# Recognition of a Bacteroidota thioredoxin by an antibody Fv

The target is a Bacteroidota thioredoxin, a small protein of thiol–disulfide exchange. The site comprises the tryptophan beside its cysteine pair and the surrounding loops and helices.

Target sequence: MNSFETHIKGDKPVIVDFFAEWCGPCKMMPPILKEVKDKVGEKATVLKMDIDKNPAYARRYGVQSVPTLMIFRNGQVVWRTSGVTPAREIIRQLDQL

Starting Fv: VH: EVQLVESGGGLVQPGGSLRLSCAASGFTFSKFPMNWVRQAPGKGLEWVANIGPEGYNTYYVDSVRGRFTISRDNAKNSLYLQMNSLRAEDTAVYYCARGLYDKDDYDDGVFAYWGQGTLVTVSS VL: DIQMTQSPSTLSASVGDRVTITCRASQSVYNFLAWYQQKPRKAPKLLIYKASTLQSGVPSRFSGSGSGTEFTLTISSLQPDDFATYYCQQAQKIPLTFGGGTKVEIK

Here is the predicted structure of the unmutated complex.
């Protein structure tokens, strides 16, 4: 079963890190997202999406730069941002859902 | 070893079109995103466009969006820039550039390799 | 967009001088900052990336420092080959943007 499709359709928020292997700033996002996951626990799922391996998803969601972070809930993008984003801001957005 | 050679520059009237090419050698072209960077005469550098390794993802500076199209042909190891609706402010030397690749460092936004450039002059 | 402000625009120096060039970003670029050298009618040459990492083949008299919004390029003892224009560039976020350049001239 496709983990991405299953997760984004659920009621539980899903944080998706759109990245590319060639993207230097993208390397900062995994530790930031680990900090987010450590603080929010089971309240949100963190996934990664390689835009070069998944160009259809990058096109569908209008990914125009990397890193791009999106929060999905019930199949809908409820928040998005581009560039390196600190954990505090991500957590603040999760709390406002 | 890495070589990038631009061509297709020239003199064109405002509203005209040109197609720039960049021939790549010395590396596995299809594994790398590629960039165009320009420099107006006597001025600084401006990033223009980027294309992902397989040609699906493209990005542009706002001033050229809708007028310029970056593309690539991985079978020919070639990068292209189709420039339409050219304006005087597009006058520049256009460089083909490849990002940094080291066994421990990757960053397409850091330009480790450049071609010699090709001059585009847009003048009435 | 992230604006890069480079100073000074022109700098006169003698061989052997210590030269410092400053670059400021309008918002944090973390350490995603590169420095290039460009001579007339030549393509730019990468000197430094990640603010302080020296590119292979670049002489050790070049060094970079800074993070966030303020960065410097230092040439510890200027050599004749170093008279050129220098550019900073942020690599944190598209559109990638360059400083206006610093021309280092013979005094």

Binder residues are labelled VH or VL, and unlabelled residues belong to the target. Numbering is sequential along each chain. All structures are computed, and each outcome comes from comparing predicted interfaces rather than from measurement. The baseline is the best design so far, initially the starting Fv.

## Trial 1: VH Y59F

VH Y59, in CDR-H2, lies against Q64 and S65. Removing its hydroxyl gives a large predicted gain, and VH Y59F enters the baseline. The phenylalanine keeps both contacts and adds W22 and I51, whose nonpolar side chains probably suit the plain ring better. Elsewhere, VH D107 gains a hydrogen bond to the G24 backbone, and VL Q92 meets V84.

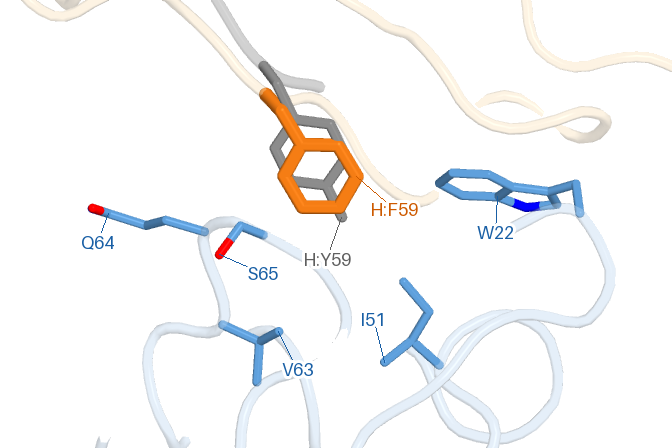
VH Y59F, with the old side chain gray, the new one orange, and target residues W22, I51, Q64 and S65 blue. These views use one predicted model apiece and draw its polar contacts as dashes; the text counts only contacts that most of the models share.

## Trial 2: VH Y56R, VH F59L, VH Y106F

VH Y56 touches P55, VH F59 spans W22, I51, Q64 and S65, and VH Y106 contacts E21 and W22, with a backbone hydrogen bond to K27. Substituting arginine, leucine and phenylalanine, respectively, is predicted to impair binding severely. No reliable pose emerges, although losing two aromatic rings from CDR-H2 is a plausible cause.

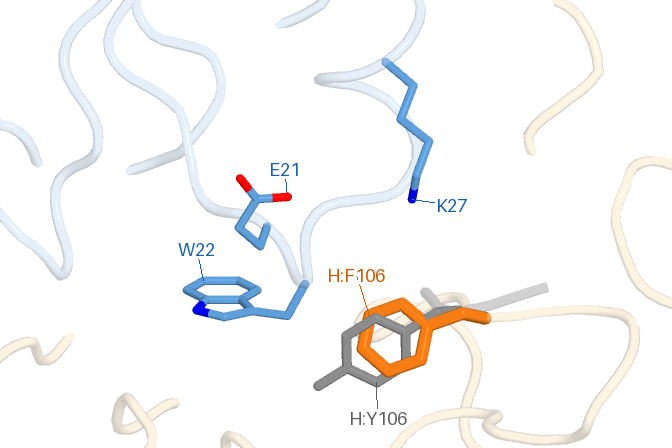
VH Y106F, overlaid on the baseline pose beside E21, W22 and K27.

## Trial 3: VH P33I, VL I94L

VH P33, resting on W22, becomes isoleucine, and VL I94, against S65, becomes leucine. The result is a large predicted loss. The Fv cannot be placed with confidence, so contacts offer no explanation; CDR-H1 may depend on proline's rigidity.

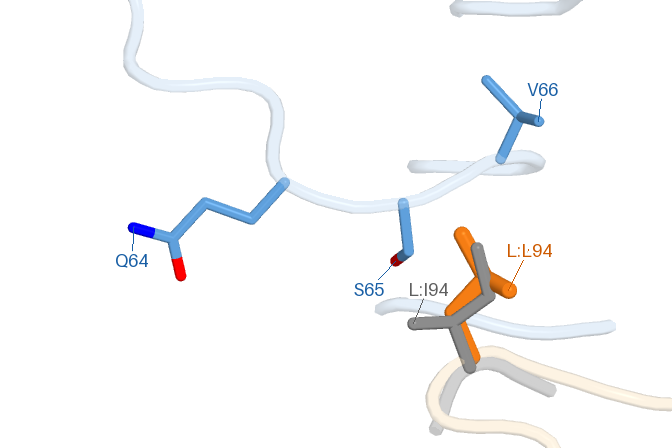
VL I94L, overlaid on the baseline pose near Q64, S65 and V66.

## Trial 4: VH F59Y, VH Y106P, VH D108L

VH F59, beside W22 and I51, reverts to tyrosine. Proline replaces VH Y106, which contacts E21, W22 and K27, and leucine replaces VH D108, which lies on W22 and bonds to it backbone to backbone. This variant is predicted to bind much more weakly. The I51 contact disappears, as do the CDR-H3 hydrogen bonds to W22, G24 and K27. Trial 1 suggests that the reversion contributes.

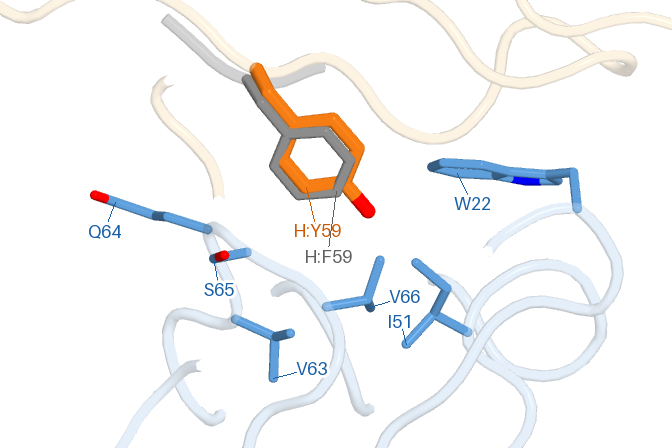
VH F59Y among W22, I51, Q64 and S65.

## Trial 5: VH P53Y, VH F59Q

VH P53 and VH F59 both contact W22. Changing them to tyrosine and glutamine is predicted to be strongly deleterious. The pose is uncertain, but added bulk at one position and polarity at the other could disrupt packing around the indole.

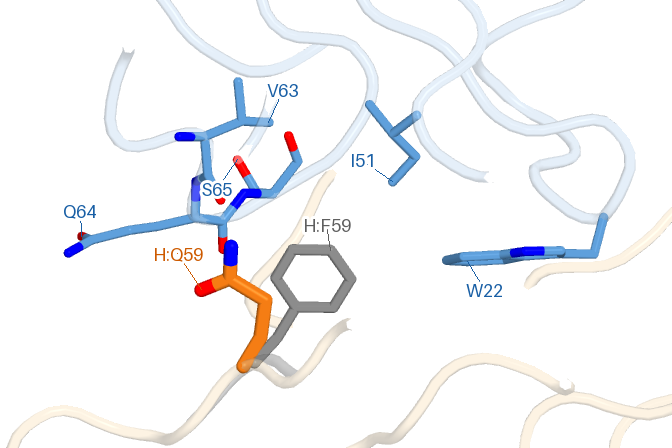
VH F59Q, overlaid on the baseline pose with W22, I51, Q64 and S65.

## Trial 6: VH N50I, VH D108I, VL K93Q

Isoleucines replace VH N50, which grazes W22, and VH D108, which bonds to its backbone. VL K93, against S82 and G83, becomes glutamine. The combination is predicted to be neutral, and the baseline stands. Both isoleucines meet W22, and VH Y106 gains a backbone bond to G24, but the earlier CDR-H3 bonds vanish and VL Q93 makes only slight contact. These effects may cancel.

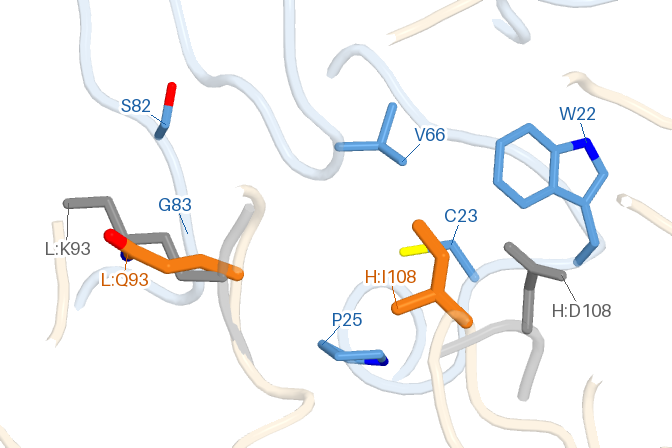
VH D108I and VL K93Q with W22, S82 and G83.

## Trial 7: VH N50T, VL F32E

VH N50, at the edge of W22, becomes threonine, while VL F32, covering G24, P25 and M28, becomes glutamate. A large predicted loss follows, with no dependable pose. Placing a charge against that nonpolar patch is the likelier cause, though neither change is tested alone.

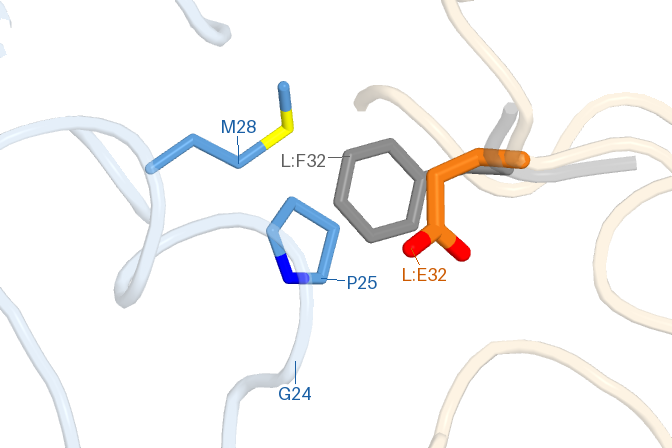
VL F32E with G24, P25 and M28.

## Trial 8: VH P33W, VH Y106F

Tryptophan replaces VH P33 on W22, and phenylalanine replaces VH Y106 beside E21, W22 and K27. The pair is predicted to impair binding greatly and leaves the pose unresolved. Crowding at W22 is plausible, but an effect of the missing hydroxyl cannot be excluded.

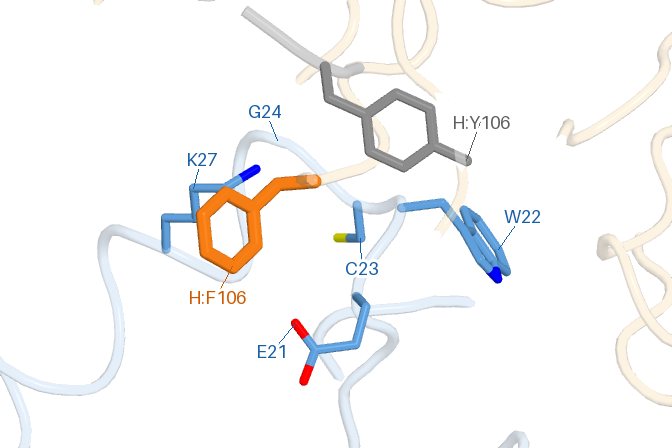
VH Y106F, overlaid on the baseline pose near E21, W22, G24 and K27.

## Trial 9: VH F59N, VH Y106I, VL Y30S

VH F59 and VH Y106, both neighbours of W22, become asparagine and isoleucine, and VL Y30, against M28 and V84, becomes serine. The Fv is predicted to bind far more weakly. No convincing placement is found, perhaps because removing three rings strips away too much packing surface.

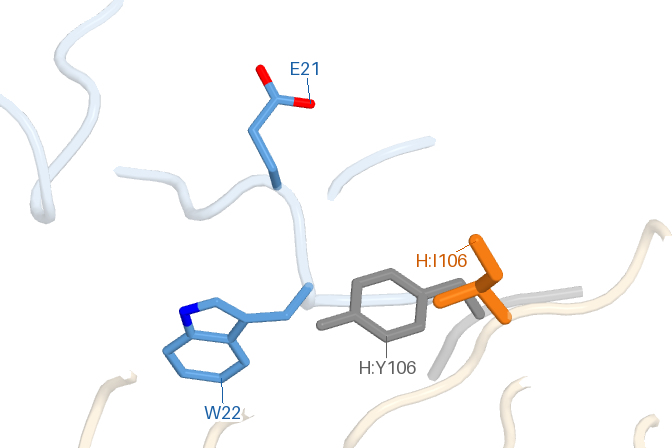
VH Y106I, overlaid on the baseline pose beside E21 and W22.

## Trial 10: VH Y106P, VL I94S

VH Y106, contacting E21, W22 and K27, becomes proline, and VL I94, on S65, becomes serine. The pair is predicted to be beneficial, and both join the baseline. The proline only brushes E21 through G24, and the serine scarcely reaches S65, so contacts do not explain the gain. Proline may favorably restrict CDR-H3; its presence in trial 4 evidently did not make it unsuitable in every setting.

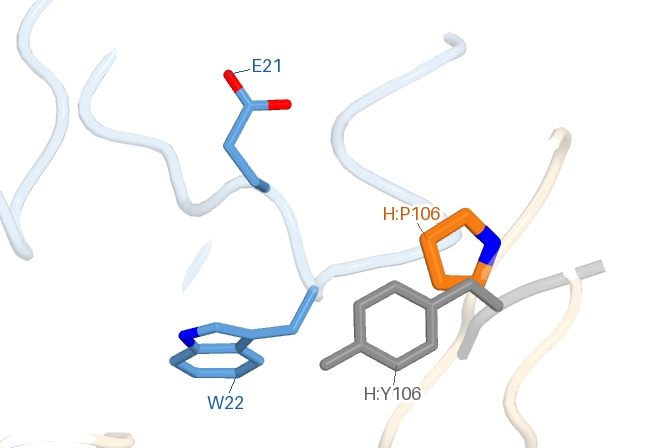
VH Y106P beside E21 and W22.

## Trial 11: VH P33T, VH D107S

VH P33 lies on W22 and VH D107 on G24. Changing them to threonine and serine gives a predicted loss. Threonine still meets W22, but serine makes no lasting contact, and VH D108 loses its backbone bond to W22. New packing by VH P106 and VL S94 apparently fails to compensate.

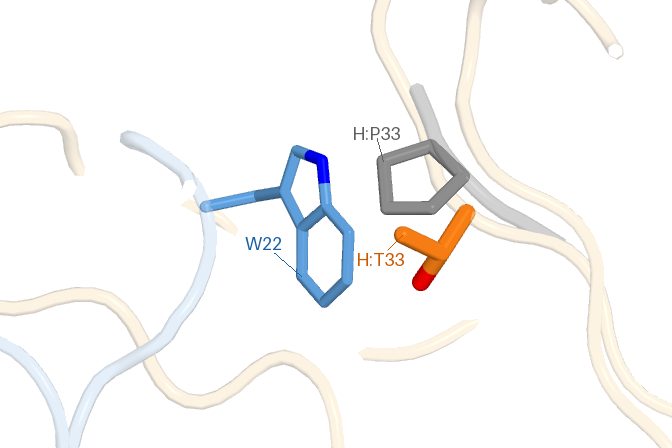
VH P33T beside W22.

## Trial 12: VH L100I, VH D105I

Neither VH L100 nor VH D105 contacts the target consistently. Isoleucine at both is predicted to be neutral, and the baseline is retained. The new side chains also stay clear of the target, which probably explains the tolerance.

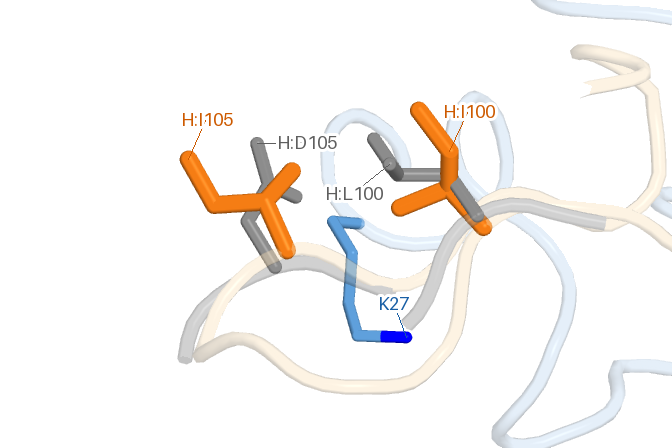
VH D105I and VH L100I with K27.

## Trial 13: VH N50V, VH L100I, VL K93V

Valines replace VH N50, which skims W22, and VL K93, which now rests on G83. VH L100, without a steady partner, becomes isoleucine. The variant is predicted to bind more tightly, and all three changes are carried forward.

VL V93 covers S82 and G83, while neither new VH residue makes steady contact. VH Y56 gains D52, VH F59 gains V66, and VH D108 trades its bond to the W22 backbone for one to the G24 backbone. The valines may improve the fit directly or through packing within the Fv, but their effects are not separated.

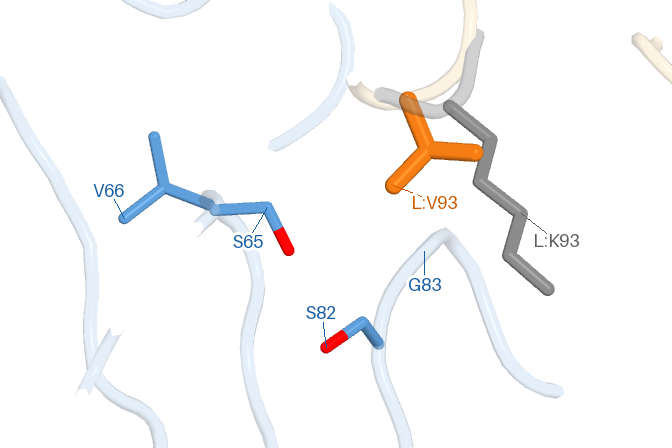
VL K93V with S65, V66, S82 and G83.

## Trial 14: VH N57M, VL Q92D

VH N57 hydrogen-bonds to D52 and the I51 backbone, while VL Q92 lies along G83 and V84 and bonds to the V84 backbone. Substituting methionine and aspartate is predicted to be deleterious. Methionine reaches I51, P55 and A58 without those bonds, and aspartate makes only glancing contacts. Neither side chain ordinarily donates hydrogen bonds as an amide does, which may explain the loss.

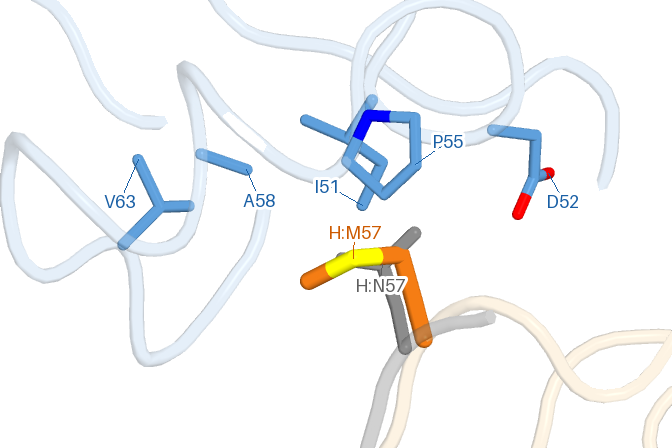
VH N57M among I51, D52, P55 and A58.

## Trial 15: VH D108M

VH D108 touches W22 and bonds to the G24 backbone. Methionine here is predicted to be neutral and is not adopted. It keeps the W22 contact without the bond, while VL S94 gains hydrogen bonds to S65. The carboxylate appears dispensable, or its loss is offset.

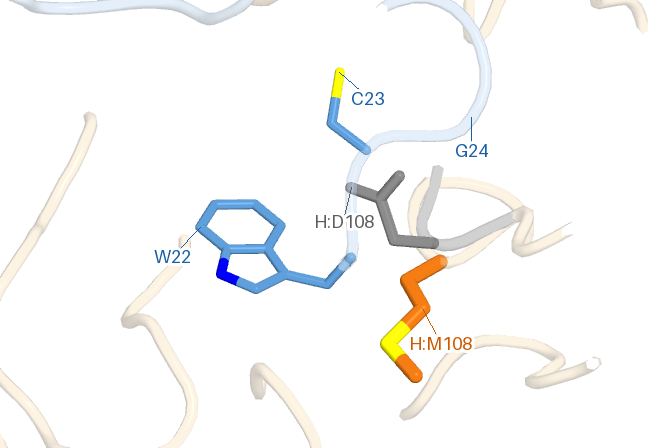
VH D108M with W22, C23 and G24.

## Trial 16: VH P106Q, VH D108Q

Glutamines replace VH P106, now against W22 and K27, and VH D108, beside W22 and G24. Predicted binding is essentially unchanged, so the baseline stays. VH Q106 merely grazes G24, while VH Q108 preserves packing on W22, which may suffice.

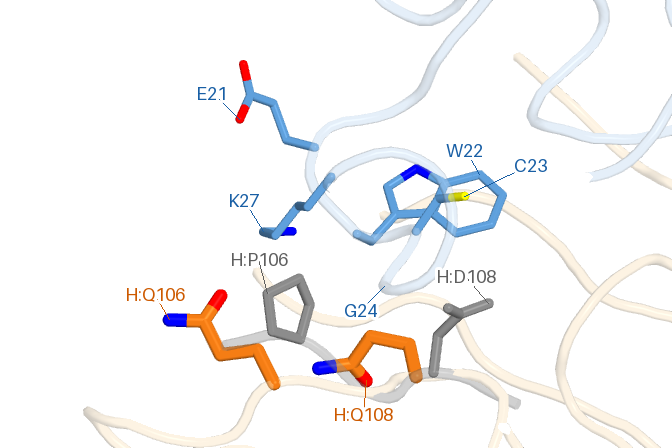
VH P106Q and VH D108Q near W22, G24 and K27.

## Trial 17: VH P106D

VH P106, contacting W22 and K27, becomes aspartate. The change is predicted to be neutral and is not kept. Aspartate touches W22, G24 and K27 only lightly, and VH D108 loses its G24 bond, suggesting that these interactions contribute little here.

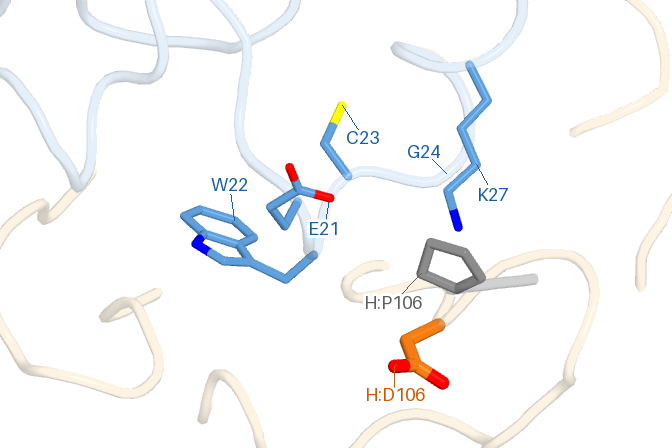
VH P106D with E21, W22, G24 and K27.

## The final design and what the target favors

The best design comes from trial 13 and is predicted to bind much more tightly than the start, with a confidently modelled interface. It carries VH N50V, VH Y59F, VH L100I, VH Y106P, VL K93V and VL I94S.

Final Fv: VH: EVQLVESGGGLVQPGGSLRLSCAASGFTFSKFPMNWVRQAPGKGLEWVAVIGPEGYNTFYVDSVRGRFTISRDNAKNSLYLQMNSLRAEDTAVYYCARGIYDKDDPDDGVFAYWGQGTLVTVSS VL: DIQMTQSPSTLSASVGDRVTITCRASQSVYNFLAWYQQKPRKAPKLLIYKASTLQSGVPSRFSGSGSGTEFTLTISSLQPDDFATYYCQQAQVSPLTFGGGTKVEIK

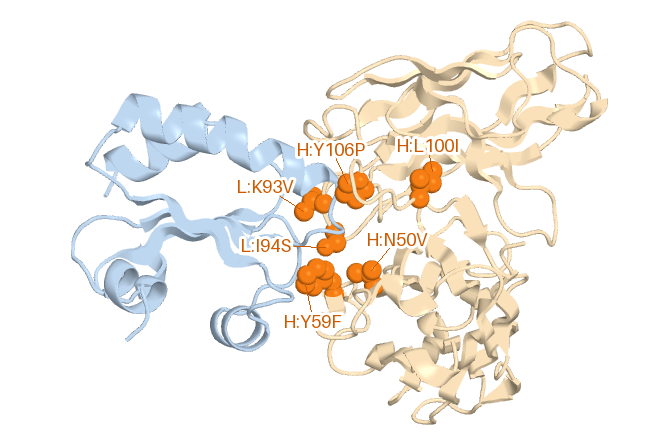
The final complex, with the target pale blue, the binder pale orange, and side chains differing from the start as orange spheres.

The predictions favor a nonpolar surround for W22, built from compact VH P33 and VH P53 and the ring of VH F59. Phenylalanine in place of tyrosine there is the only gain traced to a single change. Further aromatic rings cover nearby surfaces: VH Y56 on P55, VL F32 on P25 and M28, and VL Y30 on M28 and V84. The amides of VH N57 and VL Q92 supply hydrogen bonds to the target backbone, and small, nonpolar VL V93 fits against S82 and G83.

VH positions 106 and 108 accept varied side chains in the final background, though every neutral replacement at VH 108 keeps contact with W22. The predictions disfavor combinations that replace VH P33 or VH P53, exchange these aromatic rings for polar or charged groups, or remove the two amides.